# Side-chain swaps in a minibinder against an archaeal DUF3368 protein

The target is a DUF3368 domain-containing protein from unclassified Candidatus Bathyarchaeota.

Target sequence: MIVSNTSPLIVLKKARAIMLLTELFKEILIPSAVWSELKVREEEFFKRLEGLRITEVGDRRLVNALALTVDLGEAEAIALSLETDVPLLIDDLKGRRIARRMGVRIIGSLGVLALAKRNGLVDCVKPYIDRFLAEGYYLDKRLVEEFLKALDEA

Starting binder: MLSRPPTGEDFYNSFKEAEKTMTTAQQVRDFKREQIELHKDNVESASDFDIFLFVLDALIERLEALEQ

The predicted pose of the binder on its target:
């Protein structure tokens, strides 16, 4: 299982990699605030996604405290990950910092690609990185080369 | 403090320097821990930082294999 924030789901969907996430983790837990964000433009895709579970956060006091610093979706995702002891998929810098300080295990969208390759779900991650770049995500090209070398693709 | 957030180029250069100068897995583990602490509050790109940490992990694994 994995808890997810909003933006990694959108990024992985646009890169045609969302099924890698469900194959790796089986169930994707999202709090209500994350679902509300997805409903704005992504409802048709995500409501049909098998393994996506809308999960209520119990610790509303923690959510309210976190929401002073990060948005509500991130606050609920961090709180849910803590109370379930499940890793958090999050790409946002501030959200990652807070999650790490609270002892939450985190992974990013690029970490999902690396893990999928290492588990034999894909032969190459380069096509997915190319789609990230085509969607306007900035990645340093020399770092990408080192990433691909570490995965035996360069 | 007043220094600019590190860029992907900064992370690339830091990785290449570590690759050139560090000879043990423990040196790279210590360096990775320091980089996480140093940049926990201030990087320009989480994605470039993730790649940086991943290639440091790959370097650790490579050095561990040599140390076996």
């Amino acid at each position: 299982m994995i808890v997810s924030n909003t933006s990694p789901l959108i990024v992985l969907k646009k890169a045609r990699a969302i099924m890698l996430l469900t194959e790796l983790f089986k169930e994707i837990l999202i709090p209500s605030a994350v679902w509300s964000e997805l409903k704005v433009r992504e409802e048709e895709f995500f409501k049909r996604l098998e393994g996506l579970r809308i999960t209520e956060v119990g610790d509303r006091r923690l959510v309210n405290a976190l929401a002073l610093t990060v948005d509500l979706g991130e606050a609920e995702a961090i709180a849910l990950s803590l109370e379930t002891d499940v890793p958090l998929l999050i790409d946002d810098l501030k959200g990652r910092r807070i999650a790490r300080r609270m002892g939450v295990r985190i992974i990013g969208s690029l970490g999902v690609l690396a893990l999928a390759k290492r588990n034999g779900l894909v032969d190459c991650v380069k096509p997915y990185i190319d789609r990230f770049l085509a969607e306007g995500y900035y990645l340093d090209k020399r770092l990408v080369e080192e990433f691909l070398k570490a995965l035996d693709e360069a | 403090m007043l220094s600019r957030p590190p860029t992907g180029e900064d992370f690339y250069n830091s990785f290449k320097e570590a690759e050139k100068t560090m000879t043990t897995a423990q040196q790279v583990r210590d360096f990775k821990r320091e980089q996480i602490e140093l940049h926990k509050d201030n990087v320009e790109s989480a994605s470039d930082f993730d790649i940086f940490l991943f290639v440091l992990d790959a370097l650790i694994e490579r050095l561990e294999a040599l140390e076996q």

All structures are modeled, and the effects on binding are estimates that no experiment has tested.

## E9K and D50E

The first mutant swaps E to K at position 9 and D to E at position 50. In the binder's first helix, E9 forms a salt bridge with the target's R142 and a backbone hydrogen bond to D140. In its third helix, D50 pairs with the target's R96.

Predicted affinity is about unchanged, so the starting design stays. K9 keeps the backbone bond but puts like charges together, while E50 keeps its salt bridge and bonds to the target's G108 backbone. Loss and gain may cancel.

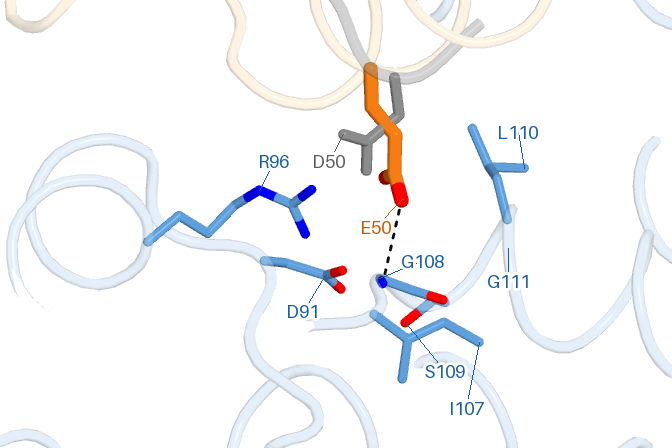
D50E beside target D91, R96 and G108, with the old side chain gray, the new one orange and target residues blue. These views use one predicted model apiece and draw its polar contacts as dashes; the discussion ignores those that don't recur across predictions.

## K40A and S45N

Two binder loop residues change: K to A at position 40 and S to N at position 45. K40 lies near the target's R101, and S45 grazes Y138.

This pair is expected to enhance affinity, and both swaps are kept. A40 only brushes the target's R100, while N45 hydrogen-bonds to the Y138 backbone. Relief of charge repulsion, the new bond or both could be responsible.

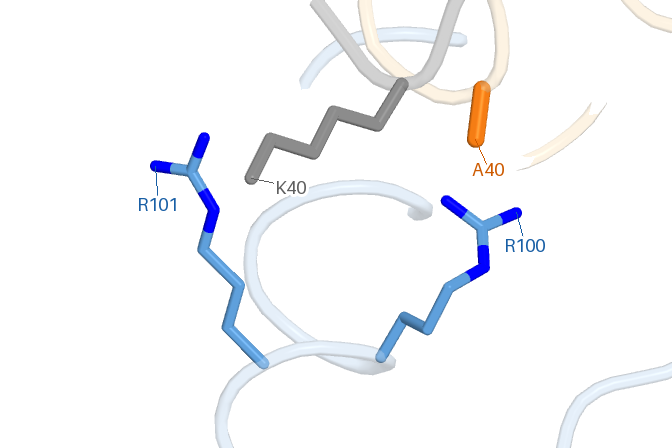
K40A near target R100 and R101.

## D48K

Next comes D to K at position 48, in the third helix. The aspartate accepts a hydrogen bond from the target's D140 backbone and rests against D140 and L143.

The mutant is predicted to bind far worse. K48 hardly reaches the target's L139 and L143, and the binder's N45 loses its bond too. A long, positive side chain probably fits poorly where a short acceptor met the backbone.

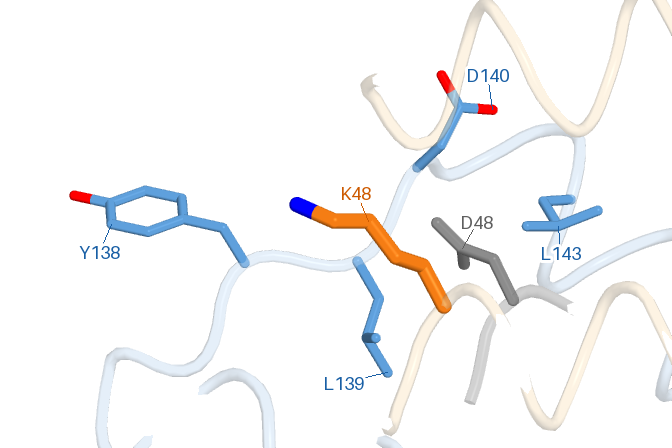
D48K with target Y138, L139, D140 and L143.

## D41F and D50N

This mutant takes D to F at position 41 and D to N at position 50. The loop residue D41 lies against the target's R97, and D50 pairs with R96.

Together they are expected to reduce affinity. F41 packs against the target's K94 and R97, and N50 hydrogen-bonds to R96 and the D91 backbone. Despite these and other added contacts, removing acids from an arginine-rich surface may be the greater cost.

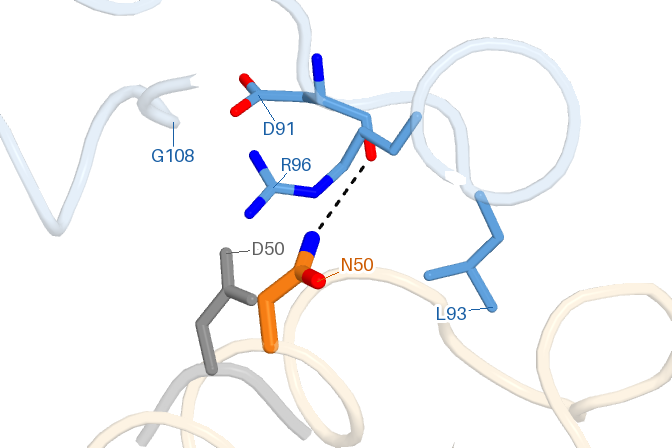
D50N among target D91, L93, R96 and G108.

## F15Y

Here the swap is F to Y at position 15, where a ring from the first helix leans on the target's E146.

Binding is predicted to stay much the same, and the swap is not kept. Y15 packs as before, with its hydroxyl apparently finding no partner. A new hydrogen bond from the binder's S47 to the target's Y137 brings no evident gain.

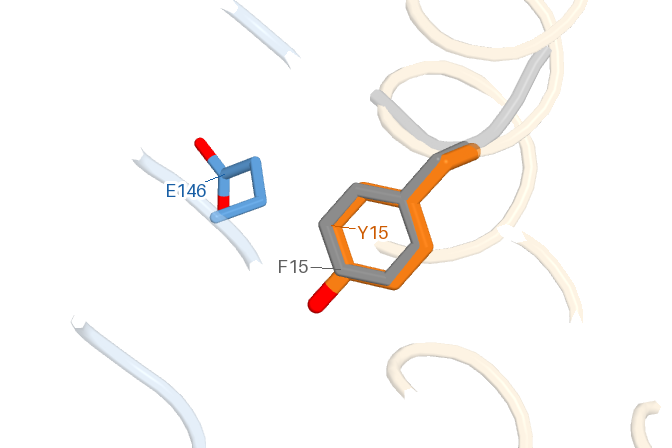
F15Y next to target E146.

## G8V and F11L

The first helix receives G to V at position 8 and F to L at position 11. G8 skims the target's D140 and L143, and F11 packs against L143.

The mutant is predicted to bind worse. V8 presses on both target residues, L11 makes no lasting contact, and the binder's E9 and N45 lose their hydrogen bonds. Valine may crowd a spot where glycine allows a close approach.

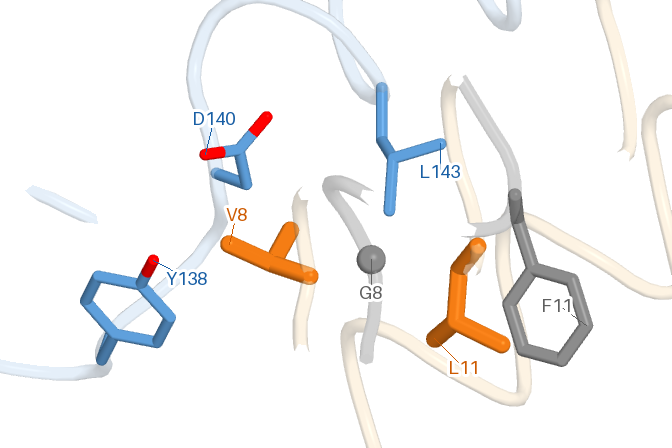
G8V and F11L near target Y138, D140 and L143.

## F15L and A46G

Two side chains shrink: F to L at position 15 and A to G at position 46. F15 rests on the target's E146, and A46, in the third helix, on L93.

A reduction in affinity is expected. L15 still reaches E146, but G46 nearly loses L93. Less buried surface at either site, or a more flexible helix, could explain it.

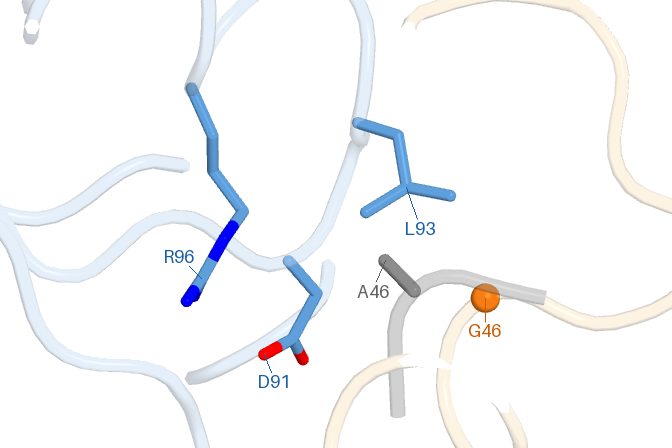
A46G beside target D91, L93 and R96.

## G8Q and F54W

The swaps are G to Q at position 8 and F to W at position 54. G8 lightly touches the target's D140 and L143. F54, in the third helix, nestles among the target's A114, R118, F147, A150 and L151.

This mutant is predicted to bind far worse, and its placement is too uncertain to read contacts from. Tryptophan may overfill the largely hydrophobic pocket, or glutamine may crowd position 8.

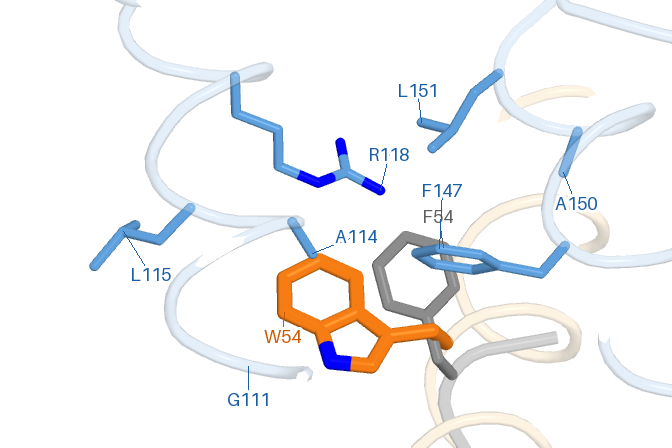
F54W with target A114, R118, F147, A150 and L151.

## D41K and A46D

This mutant has D to K at position 41 and A to D at position 46. The old residues pack against the target's R97 and L93, respectively.

The swaps are expected to reduce affinity. K41 still lies along R97, while D46 scarcely meets L93. Both look mismatched, with a positive charge beside arginine and a carboxylate beside leucine.

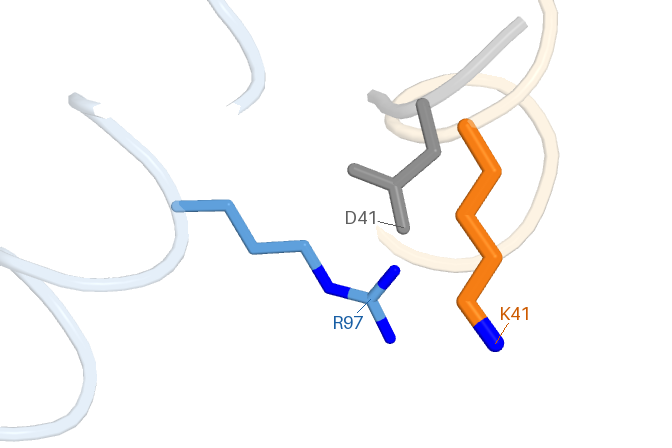
D41K at target R97, with the old binder laid onto the new pose.

## F11L

Now F to L at position 11 is made alone, replacing the ring that packs against the target's L143.

The mutant is predicted to bind better and becomes the best design so far. L11 only grazes L143. Elsewhere, the binder's A46 reaches the target's R96 and S47 bonds to Y137, while N45 loses its bond. The binder may settle differently, though the contacts give no clear explanation. The comparison does implicate V8 in the earlier G8V and F11L mutant.

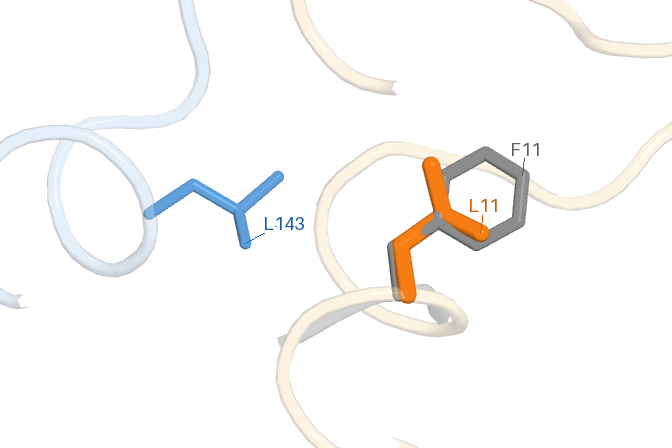
F11L next to target L143.

## D41Q and V55F

Next are D to Q at position 41 and V to F at position 55. D41 lies against the target's R97 and now forms a salt bridge with R100. V55, in the third helix, touches the target's E146.

A large reduction in affinity is expected, and no reliable bound arrangement emerges. Glutamine gives up the charge pairing, and phenylalanine may be too bulky for valine's space.

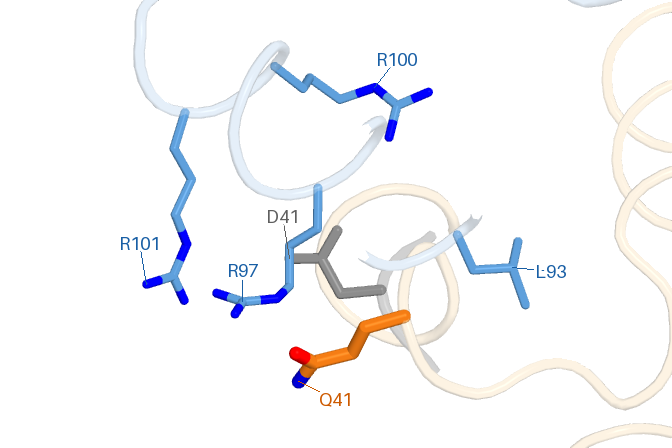
D41Q with target L93, R97, R100 and R101.

## D48V and D50Q

This mutant carries D to V at position 48 and D to Q at position 50. D48 bonds to the target's D140 backbone, and D50 pairs with R96 while sitting near the like-charged D91.

It is predicted to bind far worse. V48 packs against the target's L139 and Q50 hydrogen-bonds to D91, but the backbone bond and R96 salt bridge are gone, as is the bridge from binder D41 to target R100. The new contacts seem a poor exchange for these polar anchors.

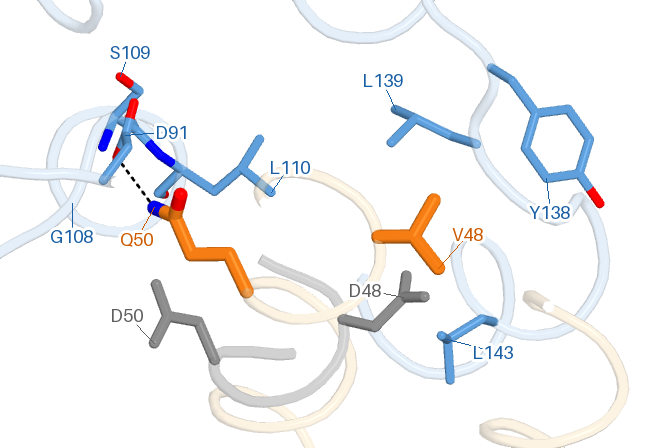
D48V and D50Q among target D91, G108, L139 and L143.

## Y12F and V43P

The swaps are Y to F at position 12 and V to P at position 43. In the first helix, Y12 spans the target's R142, L143 and E146. The loop residue V43 touches the target's L93.

Affinity is expected to fall. Both replacements keep the same partners, although the binder's A46 loses the target's R96. The contacts explain little; the missing hydroxyl or a stiffened loop might matter.

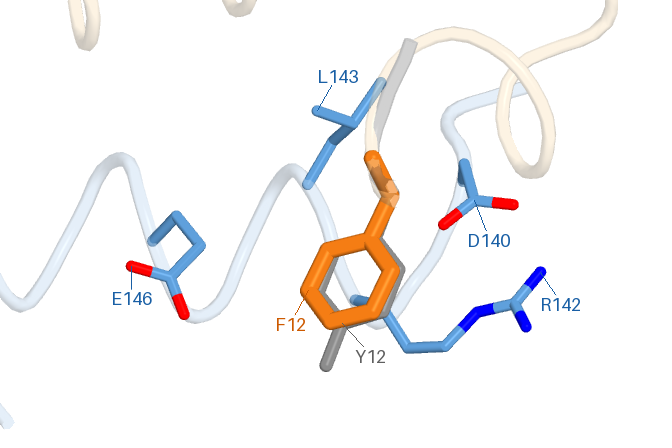
Y12F with target D140, R142, L143 and E146.

## A46V and D48G

The third helix takes A to V at position 46 and D to G at position 48. A46 packs against the target's L93 and R96, and D48 bonds to the D140 backbone.

This mutant is predicted to bind about as well as the best design so far, which stays. G48 gives up the bond, but V46 also reaches the target's D91, and the binder's N45 regains its bond to the target's Y138. D48 thus appears dispensable in some settings, perhaps when its replacement is tiny and neighbors compensate.

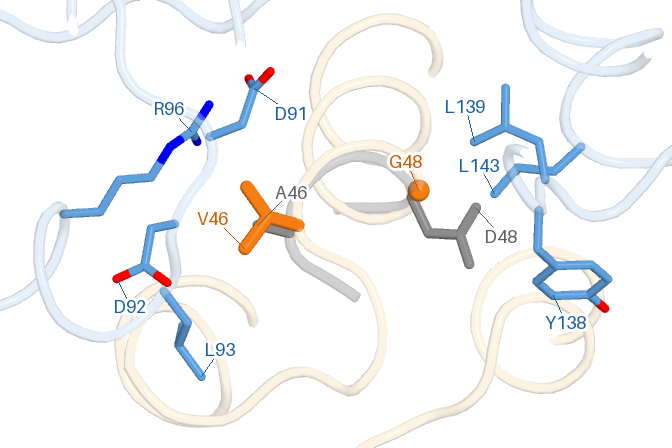
A46V and D48G near target D91, L93, R96, L139 and L143.

## L11Q and F15M

Here the first helix has L to Q at position 11 and F to M at position 15. L11 brushes the target's L143, and F15 leans on E146.

The pair is expected to reduce affinity sharply. Both contacts persist, though the binder's I51 loses the target's V144. So small a change hardly accounts for the outcome. The old hydrophobic residues may support the binder's own fold.

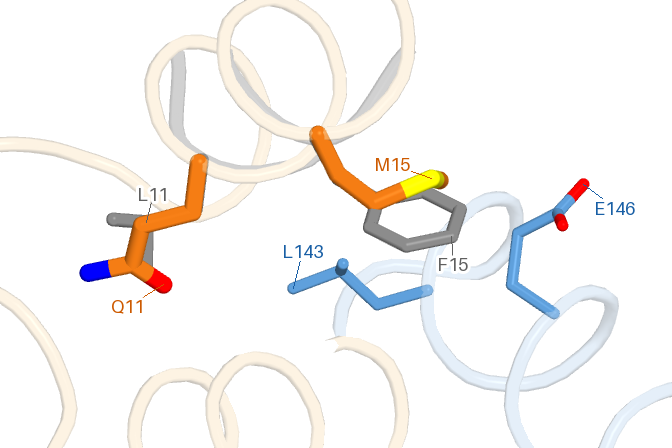
L11Q and F15M beside target L143 and E146.

## Y12K and S47Q

This mutant swaps Y to K at position 12 and S to Q at position 47. Y12 covers the target's R142, L143 and E146, while S47, in the third helix, hydrogen-bonds to Y137.

It is predicted to bind worse. Q47 bonds to the target's D91 and packs against L110, F132 and L139. K12, however, loses E146 and brings a positive charge beside R142, which may outweigh that added packing.

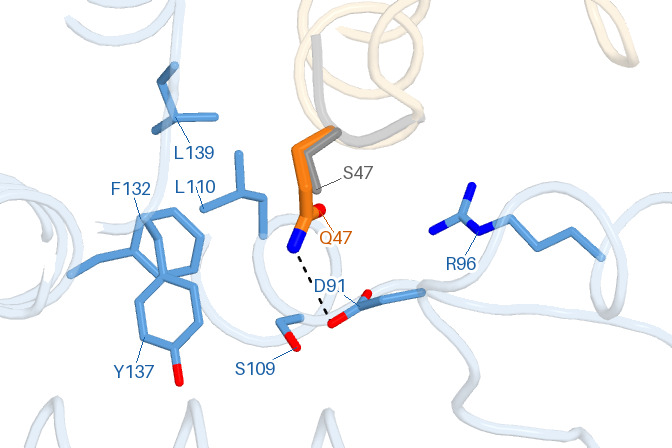
S47Q among target D91, L110, F132, Y137 and L139.

## A46P and S47Q

Adjacent residues change: A to P at position 46 and S to Q at position 47. A46 sits against the target's L93 and R96, and S47 bonds to Y137.

The combination is expected to enhance affinity and is carried forward. P46 keeps alanine's partners, Q47 bonds to the target's D91 backbone and touches L110, and the binder's N45 recovers its bond to the Y138 backbone. Proline often suits the start of a helix and may steady this one while glutamine reaches deeper, although neither swap is tested alone.

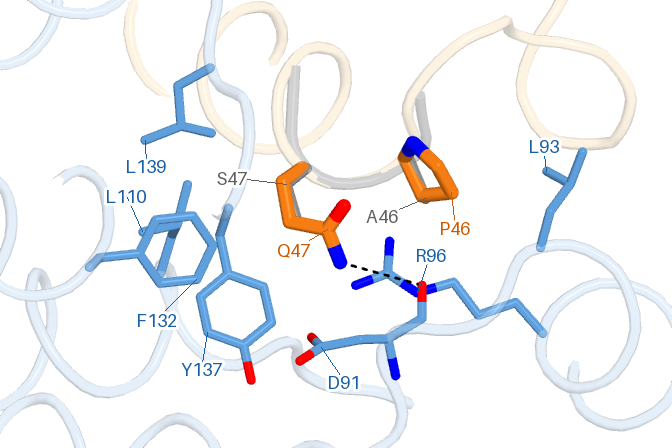
A46P and S47Q with target D91, L93, R96, L110 and Y137.

## A40G and P46A

The swaps are A to G at position 40 and P back to A at position 46. The backbone of A40 hydrogen-bonds to the target's R100, and P46 packs against L93 and R96.

Binding is predicted to be far worse. A46 retains both partners, but G40 has no stable contact with the target. Both swaps add backbone freedom, which probably makes the loop and the start of the helix harder to hold in place.

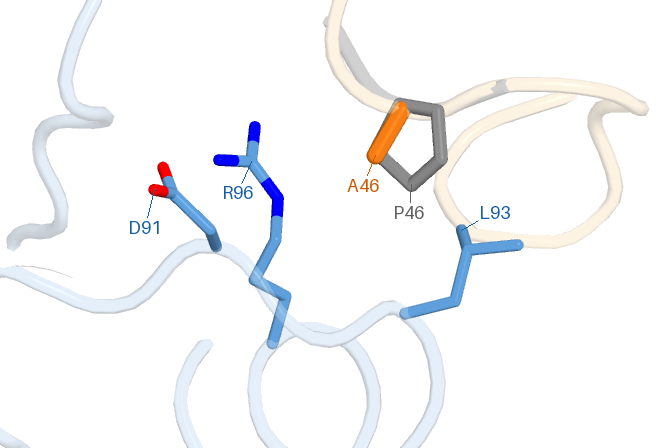
P46A beside target D91, L93 and R96.

## D48H and V55N

This mutant has D to H at position 48 and V to N at position 55. D48 bonds to the target's D140 backbone and packs between L139 and L143, while V55 touches E146.

A steep loss of affinity is expected, and the model cannot place the binder with confidence. Histidine may crowd the aspartate's site, and asparagine may be too polar for valine's.

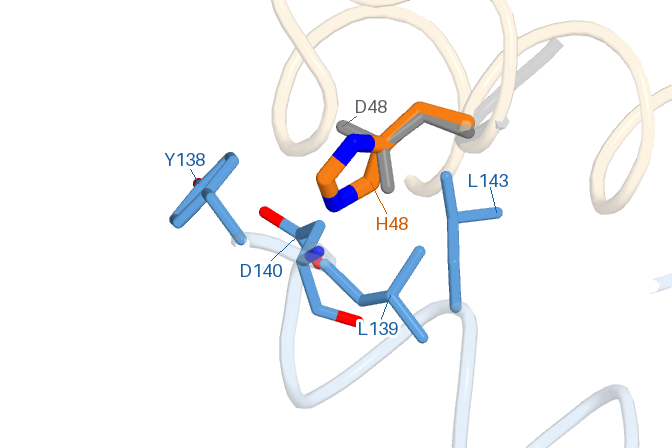
D48H with target Y138, L139, D140 and L143, the mutant laid onto the earlier design's pose.

## The resulting design

The best design overall is the A46P and S47Q mutant, which also inherits K40A, S45N and F11L. It is predicted to bind far better than the starting binder, with a confidently modeled interface.

Final binder: MLSRPPTGEDLYNSFKEAEKTMTTAQQVRDFKREQIELHADNVENPQDFDIFLFVLDALIERLEALEQ

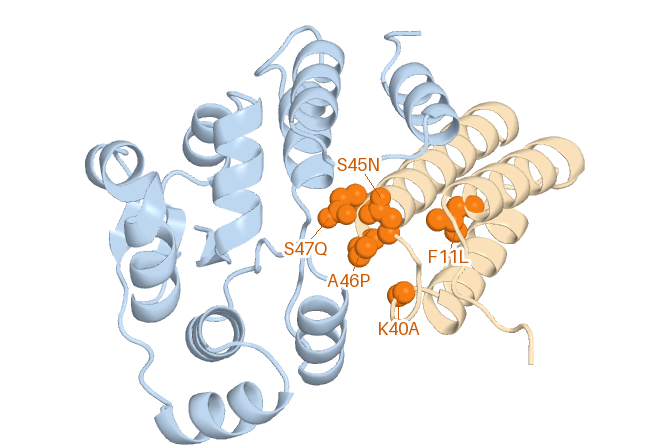
The whole final complex, with the target pale blue, the binder pale orange and side chains that differ from the start as orange spheres.

## What the target favors

The predictions favor a hydrophobic center on the binder's third helix. I51 lies against the target's L110, L139, L143, V144 and F147, F54 occupies the pocket by A114 and L151, and V55 sits alongside. On the first helix, they favor glycine at 8, leucine at 11, tyrosine at 12 and an aromatic ring at 15, facing the target's helix around L143 and E146.

Around this center, binder acids meet target arginines: D41 with R100 and R101, D50 with R96, E61 with R118 and E9 with R142, though the last appears negotiable. Binder N45, Q47 and D48 bond to the target's backbone at Y138, D91 and D140. Alanine at 40 and proline at 46 seem to keep this region ordered.

The clearest things to avoid are lysine at binder position 48 and valine at 8. Paired swaps also caution against removing the acids at 41 and 50, enlarging 54 or 55, making 11 polar and putting glycine at 40 or 46. Added contacts alone do not ensure better predicted binding, since charge, fit and backbone shape all appear to matter.